Reading an antibody interface on an EsaB/YukD family protein

The target is an EsaB/YukD family protein from Lachnospiraceae, and the sequence may be only one domain of it. The binder is an antibody Fv, with one heavy-chain and one light-chain variable domain. Residues are numbered sequentially along each chain.

Target sequence: MILTDIYIPSVDEVFDFELDEHAQIKQIIKEIIEMIAKRTKSVSIGHEEDFLLYNMSKKTALREDTTLSLCGVVNGDRLMLI

Starting design: VH: QVQLQESGPGLVKPSETLSLTCTVSGGSSISDDFYRGWIRQPPGKGLEWIGSIYESGSTYYNPSLKSRVTISVDTSKNQFSLKMNSMTAADTAVYYCARGFELEPTDSGPSGWLFFFYWGQGTLVTVSS VL: QSALTQPPSVSGAPGQRVAISCTGSSANIGAGFPVHWYQQLPRTAPKLLIYGIRFRLSGVPDRFSGSQSGTSASLVITGLQPEDEADYFCQSLDSSIGGAVFGTGTKVTVL

Folding the sequences together gives this model.
């Protein structure tokens, strides 16, 4: 588990997440979308294929077909789901 | 919610200097990771990028305007500004401030993803004698 | 110095498909810089619609899609709706300018 802050421009908020660094990033994006929809009382902010997960601390996009661990994401990295 | 609002004079005389301020309100503290830009649109025409200022303080200007444009930031007031010298009738336009992202993908795909996510409502500046 | 070239206007009936081309040069789209698309409703600020060629912003219907090849990009609207009537601008990074370059704009008319 790693602790990250995720900025989501579409709702203009930062959310704290505890993420499984061994899970596929595609699944992580899906979980984030579902949780944001629930927390913001909205239907949905979109589908996982319409989003890019970006590491703001390292200035690099994260491919959906790998894991946070394999992309070198660490505790305290700032992420953006755009 | 982050909001951008342009302020400044709506009328400028020929040869004078335009001075506009963009005030950023709301939003998260992560906003320091964005860059800020000015874009203009002459009535009934397209969009023209004027310039941008990065969180590092680095500035980039459209070469066609560079000799008469200065963009600056005041982080203590959460503001950034545009000065444009030697205004002419051709400079009559709606002026937008905007905030954007510059992203770099991880694979060897396209680089330099530069786009404007948040826009102010725009302010009309008329240059008339 | 240069703008990305777009058709001045396109039109279609409700429910039909329209496509907006965006043609650049080796300094921008041809250098591999992705195209972004903005929608501008009358007397409003532009609104980012699609970034990075194909990524739709939250709230943008899936009937909007983007693509890019060579020195050109395209925005396609399927199932055209009356509310899609607007001006559309493409935008890319340009290496000779050292910043953003916008397209000439396309007015979409819904008949």
């Amino acid at each position: 588990m790693i602790l990250t802050d995720i900025y989501i421009p579409s709702v203009d908020e930062v959310f704290d997440f505890e993420l499984d660094e061994h899970a596929q990033i595609k699944q992580i994006i899906k979980e984030i979308i579902e949780m944001i929809a629930k927390r913001t009382k909205s239907v949905s902010i979109g589908h996982e294929e319409d989003f890019l997960l970006y590491n703001m601390s390292k200035k690099t996009a994260l491919r959906e077909d790998t894991t946070l661990s394999l992309c070198g994401v660490v505790n305290g990295d700032r992420l953006m789901l755009i | 919610q982050v909001q951008l609002q342009e302020s400044g004079p709506g009328l400028v005389k020929p040869s004078e200097t335009l001075s506009l301020t963009c005030t950023v309100s709301g939003g998260s503290s992560i906003s320091d990771d964005f860059y800020r830009g000015w874009i203009r649109q002459p009535p009934g025409k397209g969009l023209e990028w004027i310039g941008s200022i990065y969180e590092s303080g680095s500035t980039y200007y459209n070469p066609s305007l560079k000799s008469r444009v200065t963009i600056s930031v005041d982080t203590s007031k959460n503001q950034f500004s545009l000065k444009m010298n030697s205004m002419t009738a051709a400079d009559t336009a709606v002026y937008y401030c905007a905030r954007g992202f510059e992203l770099e993908p991880t694979d060897s795909g396209p680089s330099g993803w530069l786009f404007f996510f948040y826009w102010g409502q725009g302010t009309l500046v008329t240059v008339s004698s | 110095q240069s703008a990305l070239t777009q058709p001045p206007s396109v039109s279609g009936a409700p429910g039909q498909r329209v496509a907006i081309s965006c043609t650049g040069s080796s300094a921008n789209i041809g250098a591999g810089f992705p195209v972004h698309w903005y929608q501008q409703l009358p007397r409003t600020a532009p609104k980012l619609l699609i970034y990075g060629i194909r990524f739709r912003l939250s709230g943008v219907p899936d009937r909007f899609s983007g693509s890019q090849s060579g020195t050109s990009a395209s925005l396609v609207i399927t199932g055209l709706q009356p509310e899609d009537e607007a001006d559309y601008f493409c935008q890319s990074l340009d290496s000779s300018i050292g910043g953003a370059v916008f397209g000439t704009g396309t007015k979409v008319t819904v008949l």

The heavy chain provides most of the starting contacts. In CDR-H3, F101, F115 and F117 lie against a nonpolar strip of the target that includes P9, M80 and I82, while Y118 hydrogen-bonds to Y7 and to the backbone of P9. L103 and E104 reach Y54, and W113 reaches L52. In CDR-H1, I30 and F34 meet the target's Y7, and D33 forms a salt bridge with R78. The light chain covers the neighboring edge: Y51 on I82, F55 on F51 and L52, R56 in a salt bridge with D50, and S58 bonded to the backbone of I45.

Structures and outcomes here are computed, not measured: each effect comes from how a structure prediction model scores the interface, and no experiment has confirmed any of them. Each variant is compared with the reference, meaning the best design so far.

1. Could I trouble you to assess whether heavy-chain L103I and F115L with light-chain S58T turn this binder into a better or a worse one? In the reference, L103 packs against the target's Y54, F115 covers I82, and S58 hydrogen-bonds to the backbone of I45. A worse binder is predicted, so the reference stays. The model does not settle on a placement for any of the three new side chains. Leucine at 115 is nonpolar but lacks phenylalanine's flat ring, which may matter against I82, though the three mutations cannot be separated.

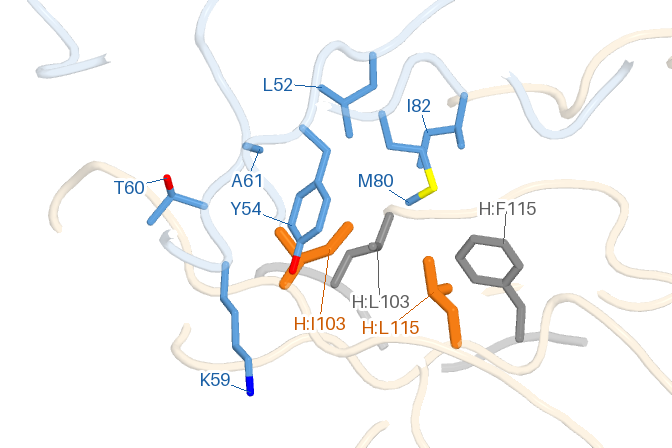
Heavy-chain L103I and F115L near the target's L52, Y54, K59, T60, A61, M80 and I82, with the old side chains in gray, the new ones in orange and the target's residues in blue. Each close-up shows one of several predicted models, with close polar atoms joined by dashes; the text goes by what most predictions agree on, which may be fewer bonds.

2. True or false: heavy-chain S28F and F115Q would cost the binder some of its binding to the target. S28, in CDR-H1, only grazes the target's Y7, D12 and V14; F115, in CDR-H3, rests on I82. True: a large loss of binding is predicted, and the reference is unchanged. Neither new residue is placed reliably. Glutamine puts a polar group where a ring met a nonpolar side chain, a plausible part of the loss, but the bulkier F28 may share the blame.

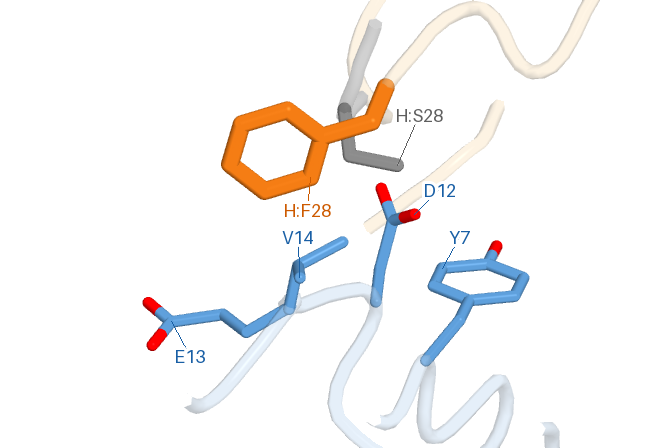
Heavy-chain S28F near the target's Y7, D12, E13 and V14.

3. How would heavy-chain F34I with light-chain Y51D and F55N change the interaction with the target? F34 touches the target's Y7 from CDR-H1. Y51, a framework residue, packs on I82 and hydrogen-bonds to its backbone, and F55, in CDR-L2, covers F51 and L52. The variant is predicted to weaken the interaction greatly, so the reference holds its place. The new contacts cannot be read with confidence. All three mutations remove an aromatic ring, and two replace it with a charged or polar group beside nonpolar target residues, which probably suits this surface poorly.

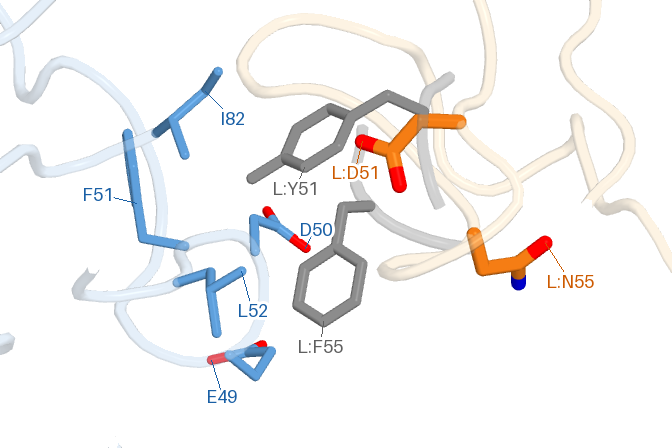
Light-chain F55N and Y51D near the target's E49, D50, F51, L52 and I82.

4. Would you be able to tell me whether heavy-chain G27D and F115Y with light-chain R56M damage the interface? G27, in CDR-H1, lies at the fringe of the target's D12; F115 packs on I82; R56, in CDR-L2, holds D50 through a salt bridge. Yes, binding is predicted to suffer badly, and the reference remains. The model gives no dependable position for the new residues. Charge offers a likely reason: D27 brings a negative group near the negative D12, while M56 cannot pair with D50. The share of each mutation is unknown.

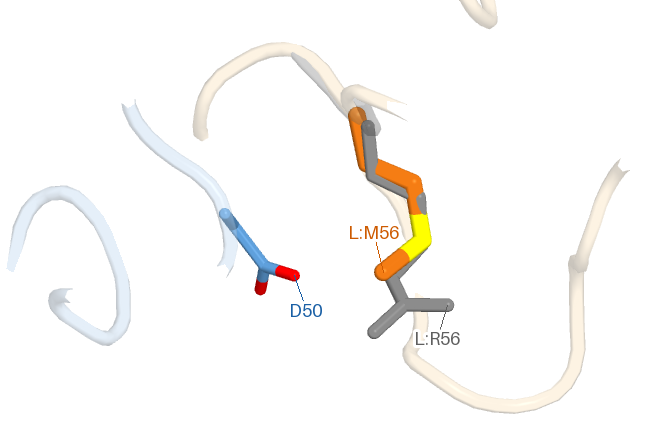
Light-chain R56M near the target's D50, with the variant laid onto the earlier design's pose.

5. If we make heavy-chain P105R and Y118D with light-chain F55L, do we lose affinity? P105 skims the target's A61, Y118 hydrogen-bonds to Y7 and to the backbone of P9, and F55 lies over F51 and L52. Yes, affinity is predicted to fall, and the reference carries on. R105 and D118 find no lasting contact, and L55 now meets D50 instead. Elsewhere, F101 leaves Y7 and P9 for Y54, and E104 loses its backbone bond to Y54. Losing the tyrosine's two hydrogen bonds probably contributes, but three mutations arrived together.

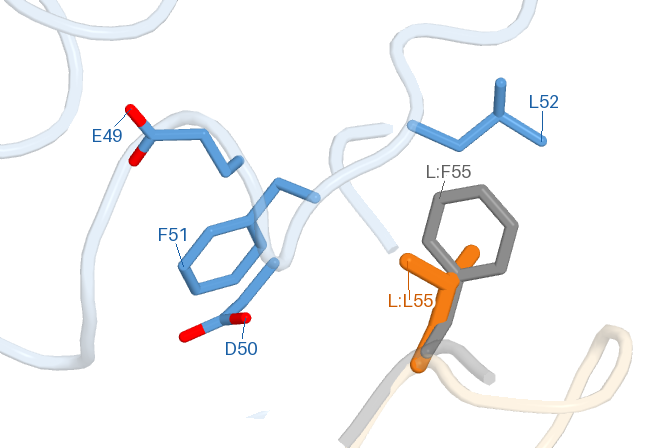
Light-chain F55L near the target's E49, D50, F51 and L52.

6. Would one anticipate the variant with heavy-chain D33Y and D107E to bind the target less well than the reference? D33, in CDR-H1, touches the target's M56 and forms a salt bridge with R78; D107, in CDR-H3, comes only marginally near R63. No, comparable binding is predicted, and without a gain the mutations are not kept. Y33 still packs on M56 but gives up the salt bridge, and E107 makes no stable contact. The retained packing may offset the lost charge pair, which suggests that this salt bridge is not indispensable.

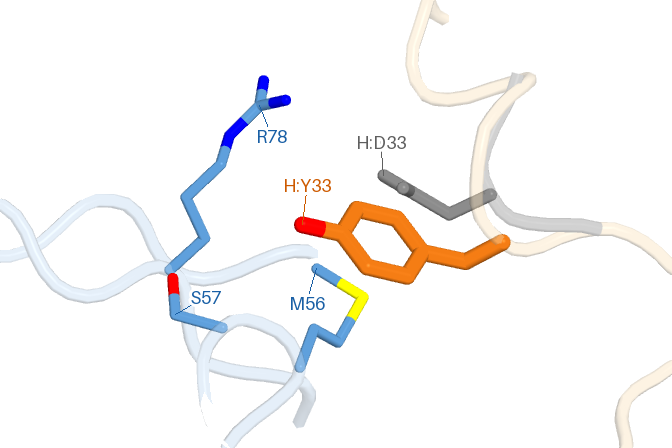
Heavy-chain D33Y near the target's M56, S57 and R78.

7. Does heavy-chain G27N turn this binder into a better or a worse one? G27 sits in CDR-H1, where it has only slight contact with the target's D12. Neither: the variant is predicted to stay comparable, and the reference keeps its glycine. The backbone of N27 now hydrogen-bonds to D12, yet the prediction does not move. An added bond at this edge apparently counts for little, and the contacts do not show why.

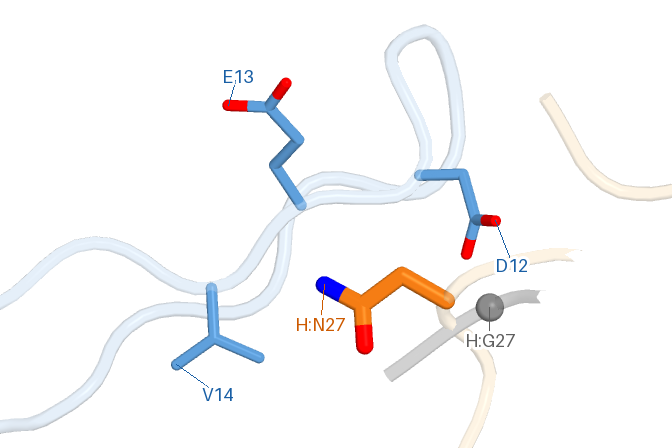
Heavy-chain G27N near the target's D12, E13 and V14.

8. True or false: heavy-chain Y118A would cost the binder some of its binding. Y118, late in CDR-H3, hydrogen-bonds to the target's Y7 and to the backbone of P9. True, and the predicted loss is large; the reference keeps its tyrosine. The model cannot place the altered region with confidence. This mutation stands alone, so the loss belongs to it. Alanine has neither the ring nor the hydroxyl, and so cannot replace the tyrosine's side-chain hydrogen bonds.

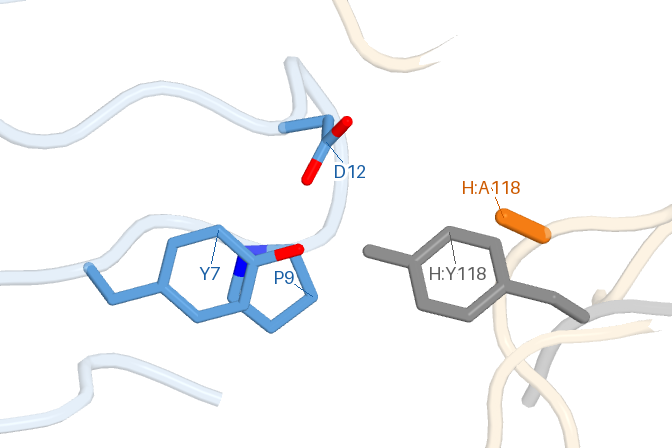
Heavy-chain Y118A near the target's Y7, P9 and D12.

9. How would heavy-chain S28D and F117K with light-chain R56T change the interaction? S28 brushes Y7, D12 and V14 on the target, F117 packs on P9 and I82 from CDR-H3, and R56 pairs with D50. The interaction is predicted to be far weaker, so nothing is carried forward. No trustworthy contacts emerge for the new residues. A charged lysine in place of a ring against P9 and I82 is a likely problem, although the other two mutations also alter charge near acidic target residues.

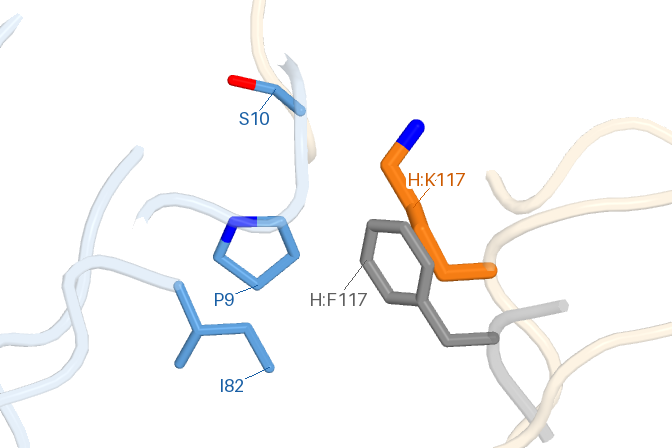
Heavy-chain F117K near the target's P9, S10 and I82.

10. Does the pair of heavy-chain P105M and light-chain A31G damage the interface between this binder and the target? P105, in CDR-H3, scarcely reaches the target's A61, and A31, in CDR-L1, has no stable contact. No, the pair is predicted to benefit binding, and both mutations enter the reference. M105 now packs on L52 and A61, while G31 still touches nothing. On the light chain, R54 gains a hydrogen bond to the backbone of E49 and F55 reaches D50; on the heavy chain, I30 loses M56 and W113 loses L52. Methionine's longer nonpolar side chain probably helps, though A31G was not tested separately.

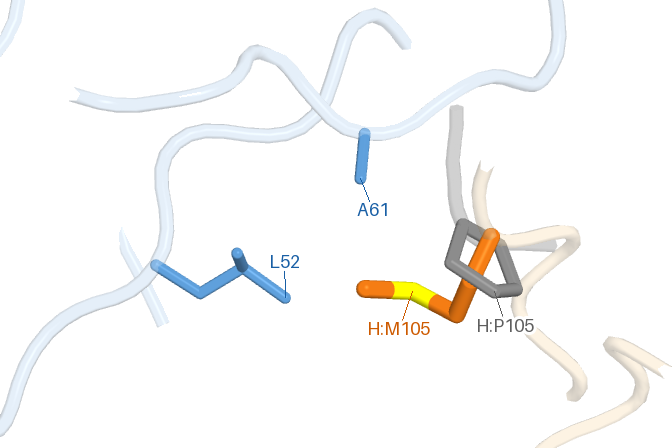
Heavy-chain P105M near the target's L52 and A61.

11. If we make heavy-chain F115A and F117V, do we lose affinity? Both phenylalanines belong to CDR-H3: F115 packs on the target's I82, and F117 on P9 and I82. Yes, affinity is predicted to fall sharply, and the reference keeps both rings. The new side chains have no settled pose. Both replacements are nonpolar but much smaller, so they probably leave P9 and I82 less well covered. How the loss divides between them is unknown.

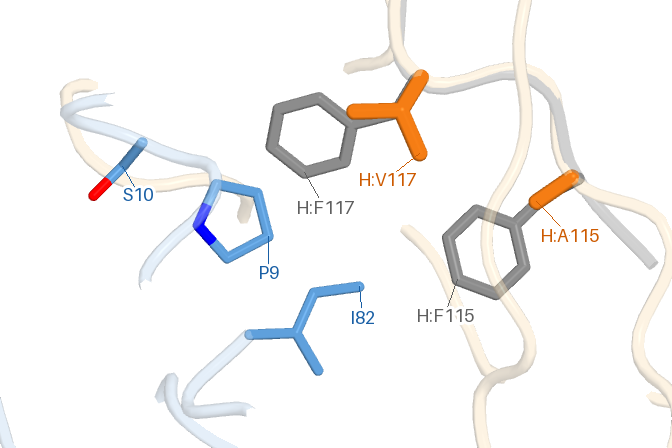
Heavy-chain F117V and F115A near the target's P9, S10 and I82, with the variant laid onto the earlier design's pose.

12. Would one anticipate the variant with heavy-chain F101T and F117V and light-chain F55I to bind less well than the reference? F101 spans the target's Y7, P9, M80 and I82; F117 packs on P9 and I82; F55 now covers D50 and F51. Yes, much weaker binding is predicted, and the reference stands. The model leaves all three new positions uncertain. Three rings are lost at once, and the smaller side chains probably cannot fill the same space.

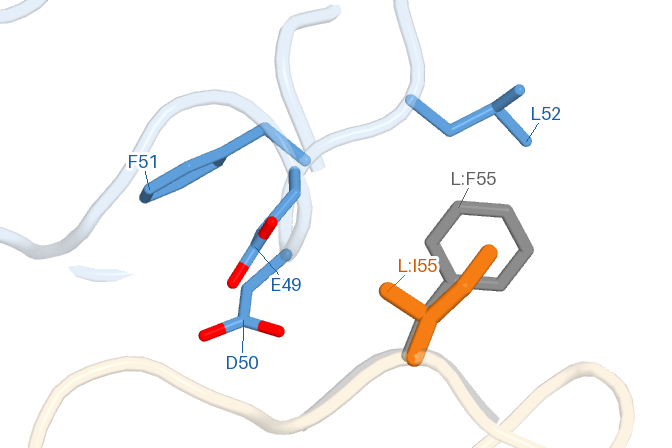
Light-chain F55I near the target's E49, D50, F51 and L52, with the variant laid onto the earlier design's pose.

13. Do heavy-chain S28A and F34S with light-chain F55M make a better or a worse binder? In the current reference, S28 and F34 both pack on the target's Y7 from CDR-H1, and F55 covers D50 and F51. A worse binder is predicted, so the reference is kept. A28 and S34 lose touch with the target, while M55 holds the same two residues as before. S58 also trades its hydrogen bond with the I45 backbone for packing on I45. Lost cover over Y7 is the likeliest reason, since serine is small and polar where phenylalanine was large and nonpolar.

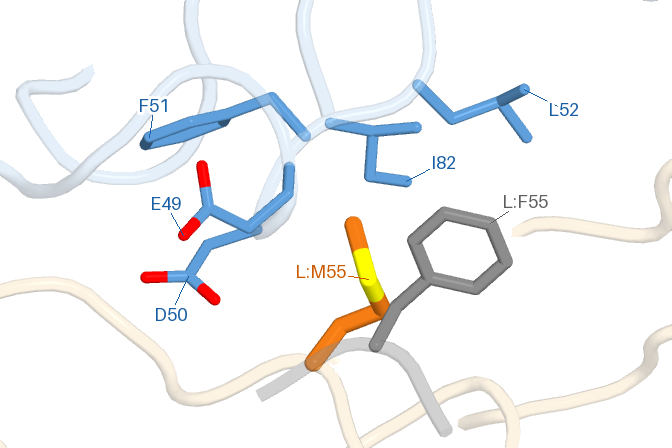
Light-chain F55M near the target's E49, D50, F51, L52 and I82.

14. True or false: heavy-chain F117Y would cost the binder some of its binding. F117 lies in CDR-H3, packed against the target's P9 and I82. False; a gain is predicted, and Y117 joins the reference. Y117 keeps the packing on P9 and I82 and adds a hydrogen bond to the backbone of S10. As the only mutation, it accounts for the change: the ring is preserved, and its new hydroxyl probably supplies the added bond.

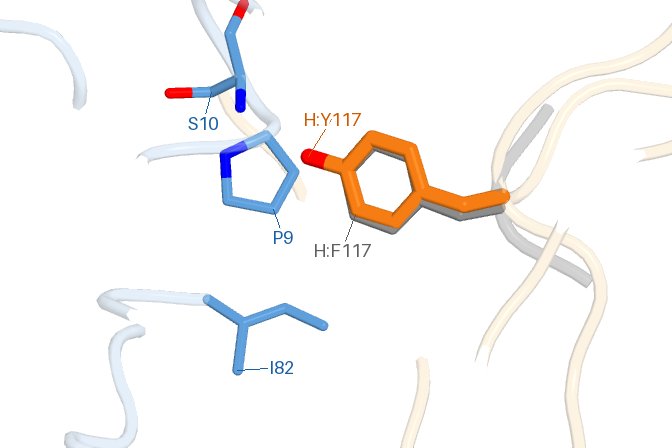
Heavy-chain F117Y near the target's P9, S10 and I82.

15. How would heavy-chain S29D, Y35I and T106S together change the interaction? S29 and Y35, in CDR-H1, and T106, in CDR-H3, all lack a stable contact with the target. The trio is predicted to strengthen the interaction, and all three mutations are carried forward. S106 now hydrogen-bonds to the target's T60, while D29 and I35 still touch nothing. The new polar contact may explain the gain, but the variant does not isolate it from the other two mutations.

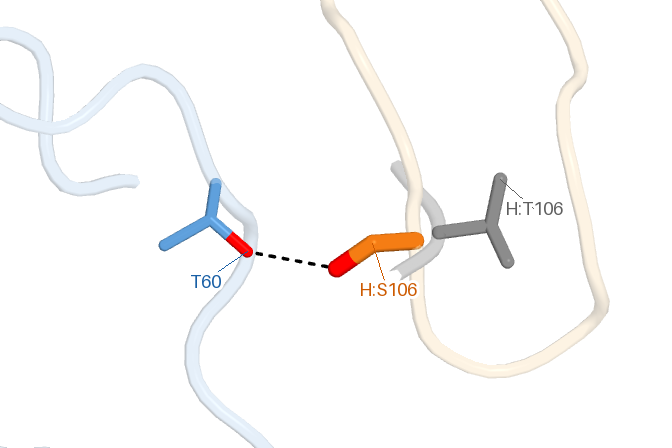
Heavy-chain T106S near the target's T60.

16. Would heavy-chain F101W and light-chain R56F damage the interface? F101 packs on the target's Y7, P9, M80 and I82, and R56 both packs on D50 and forms a salt bridge with it. Yes, binding is predicted to suffer, and the reference is retained. W101 keeps P9 and M80 but loses Y7 and I82. F56 still packs on D50 and gains a backbone bond there, without the salt bridge. Y51 and G59 pick up contacts with L52 and I45, while F34 loses Y7, E104 loses K59 and S58 loses its bond to I45. Tryptophan's larger ring may fit less well, but the two mutations are not separated.

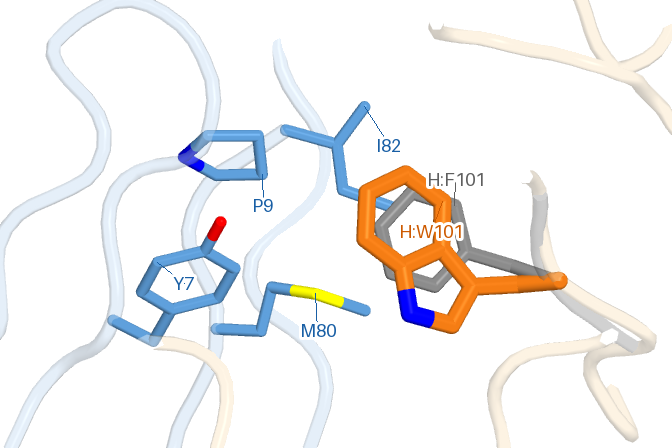
Heavy-chain F101W near the target's Y7, P9, M80 and I82.

The best design overall is therefore the reference from the fifteenth variant. It carries heavy-chain S29D, Y35I, P105M, T106S and F117Y with light-chain A31G, and is predicted to bind far better than the starting design.

Final design: VH: QVQLQESGPGLVKPSETLSLTCTVSGGSDISDDFIRGWIRQPPGKGLEWIGSIYESGSTYYNPSLKSRVTISVDTSKNQFSLKMNSMTAADTAVYYCARGFELEMSDSGPSGWLFFYYWGQGTLVTVSS VL: QSALTQPPSVSGAPGQRVAISCTGSSANIGGGFPVHWYQQLPRTAPKLLIYGIRFRLSGVPDRFSGSQSGTSASLVITGLQPEDEADYFCQSLDSSIGGAVFGTGTKVTVL

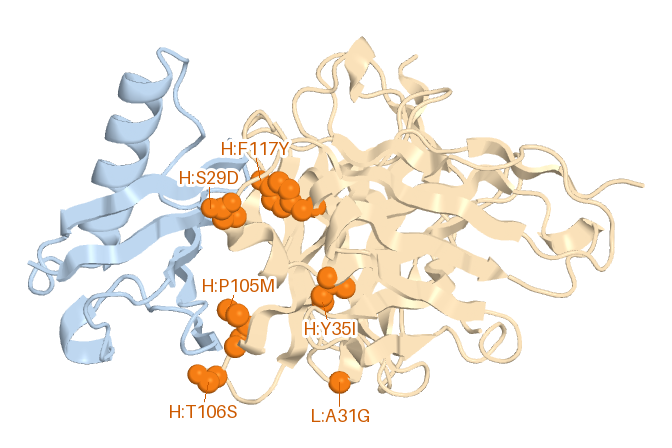
The whole final complex, with the target in pale blue, the binder in pale orange and the side chains that differ from the start as orange spheres.

What does this target want from a binder? The predictions favor aromatic side chains from CDR-H3 over the nonpolar strip formed by P9, M80 and I82. Position 117 gives the clearest lesson: tyrosine improves on phenylalanine, while lysine and valine appear only in variants that lose. Y118 is the other firm anchor, since removing its side chain alone is predicted to be very costly. Phenylalanine looks best at 101 and 115, where every replacement tried belongs to a losing variant, though always alongside other mutations.

Nearby, a long nonpolar side chain at 105 suits L52 and A61, and a small hydroxyl at 106 may suit T60; both come from combined variants. In CDR-H1, F34 appears worth keeping against Y7, while the salt bridge from D33 to R78 seems replaceable. On the light chain, the predictions favor an aromatic residue at 55 and arginine at 56 to answer the acidic D50, again with the doubt that combined mutations bring.

What should be avoided is polar or charged groups facing the nonpolar strip, small side chains in place of its rings, and probably added negative charge at heavy-chain positions 27 and 28, close to D12. A new contact is not a gain in itself: the added backbone bond at position 27 leaves the prediction where it was.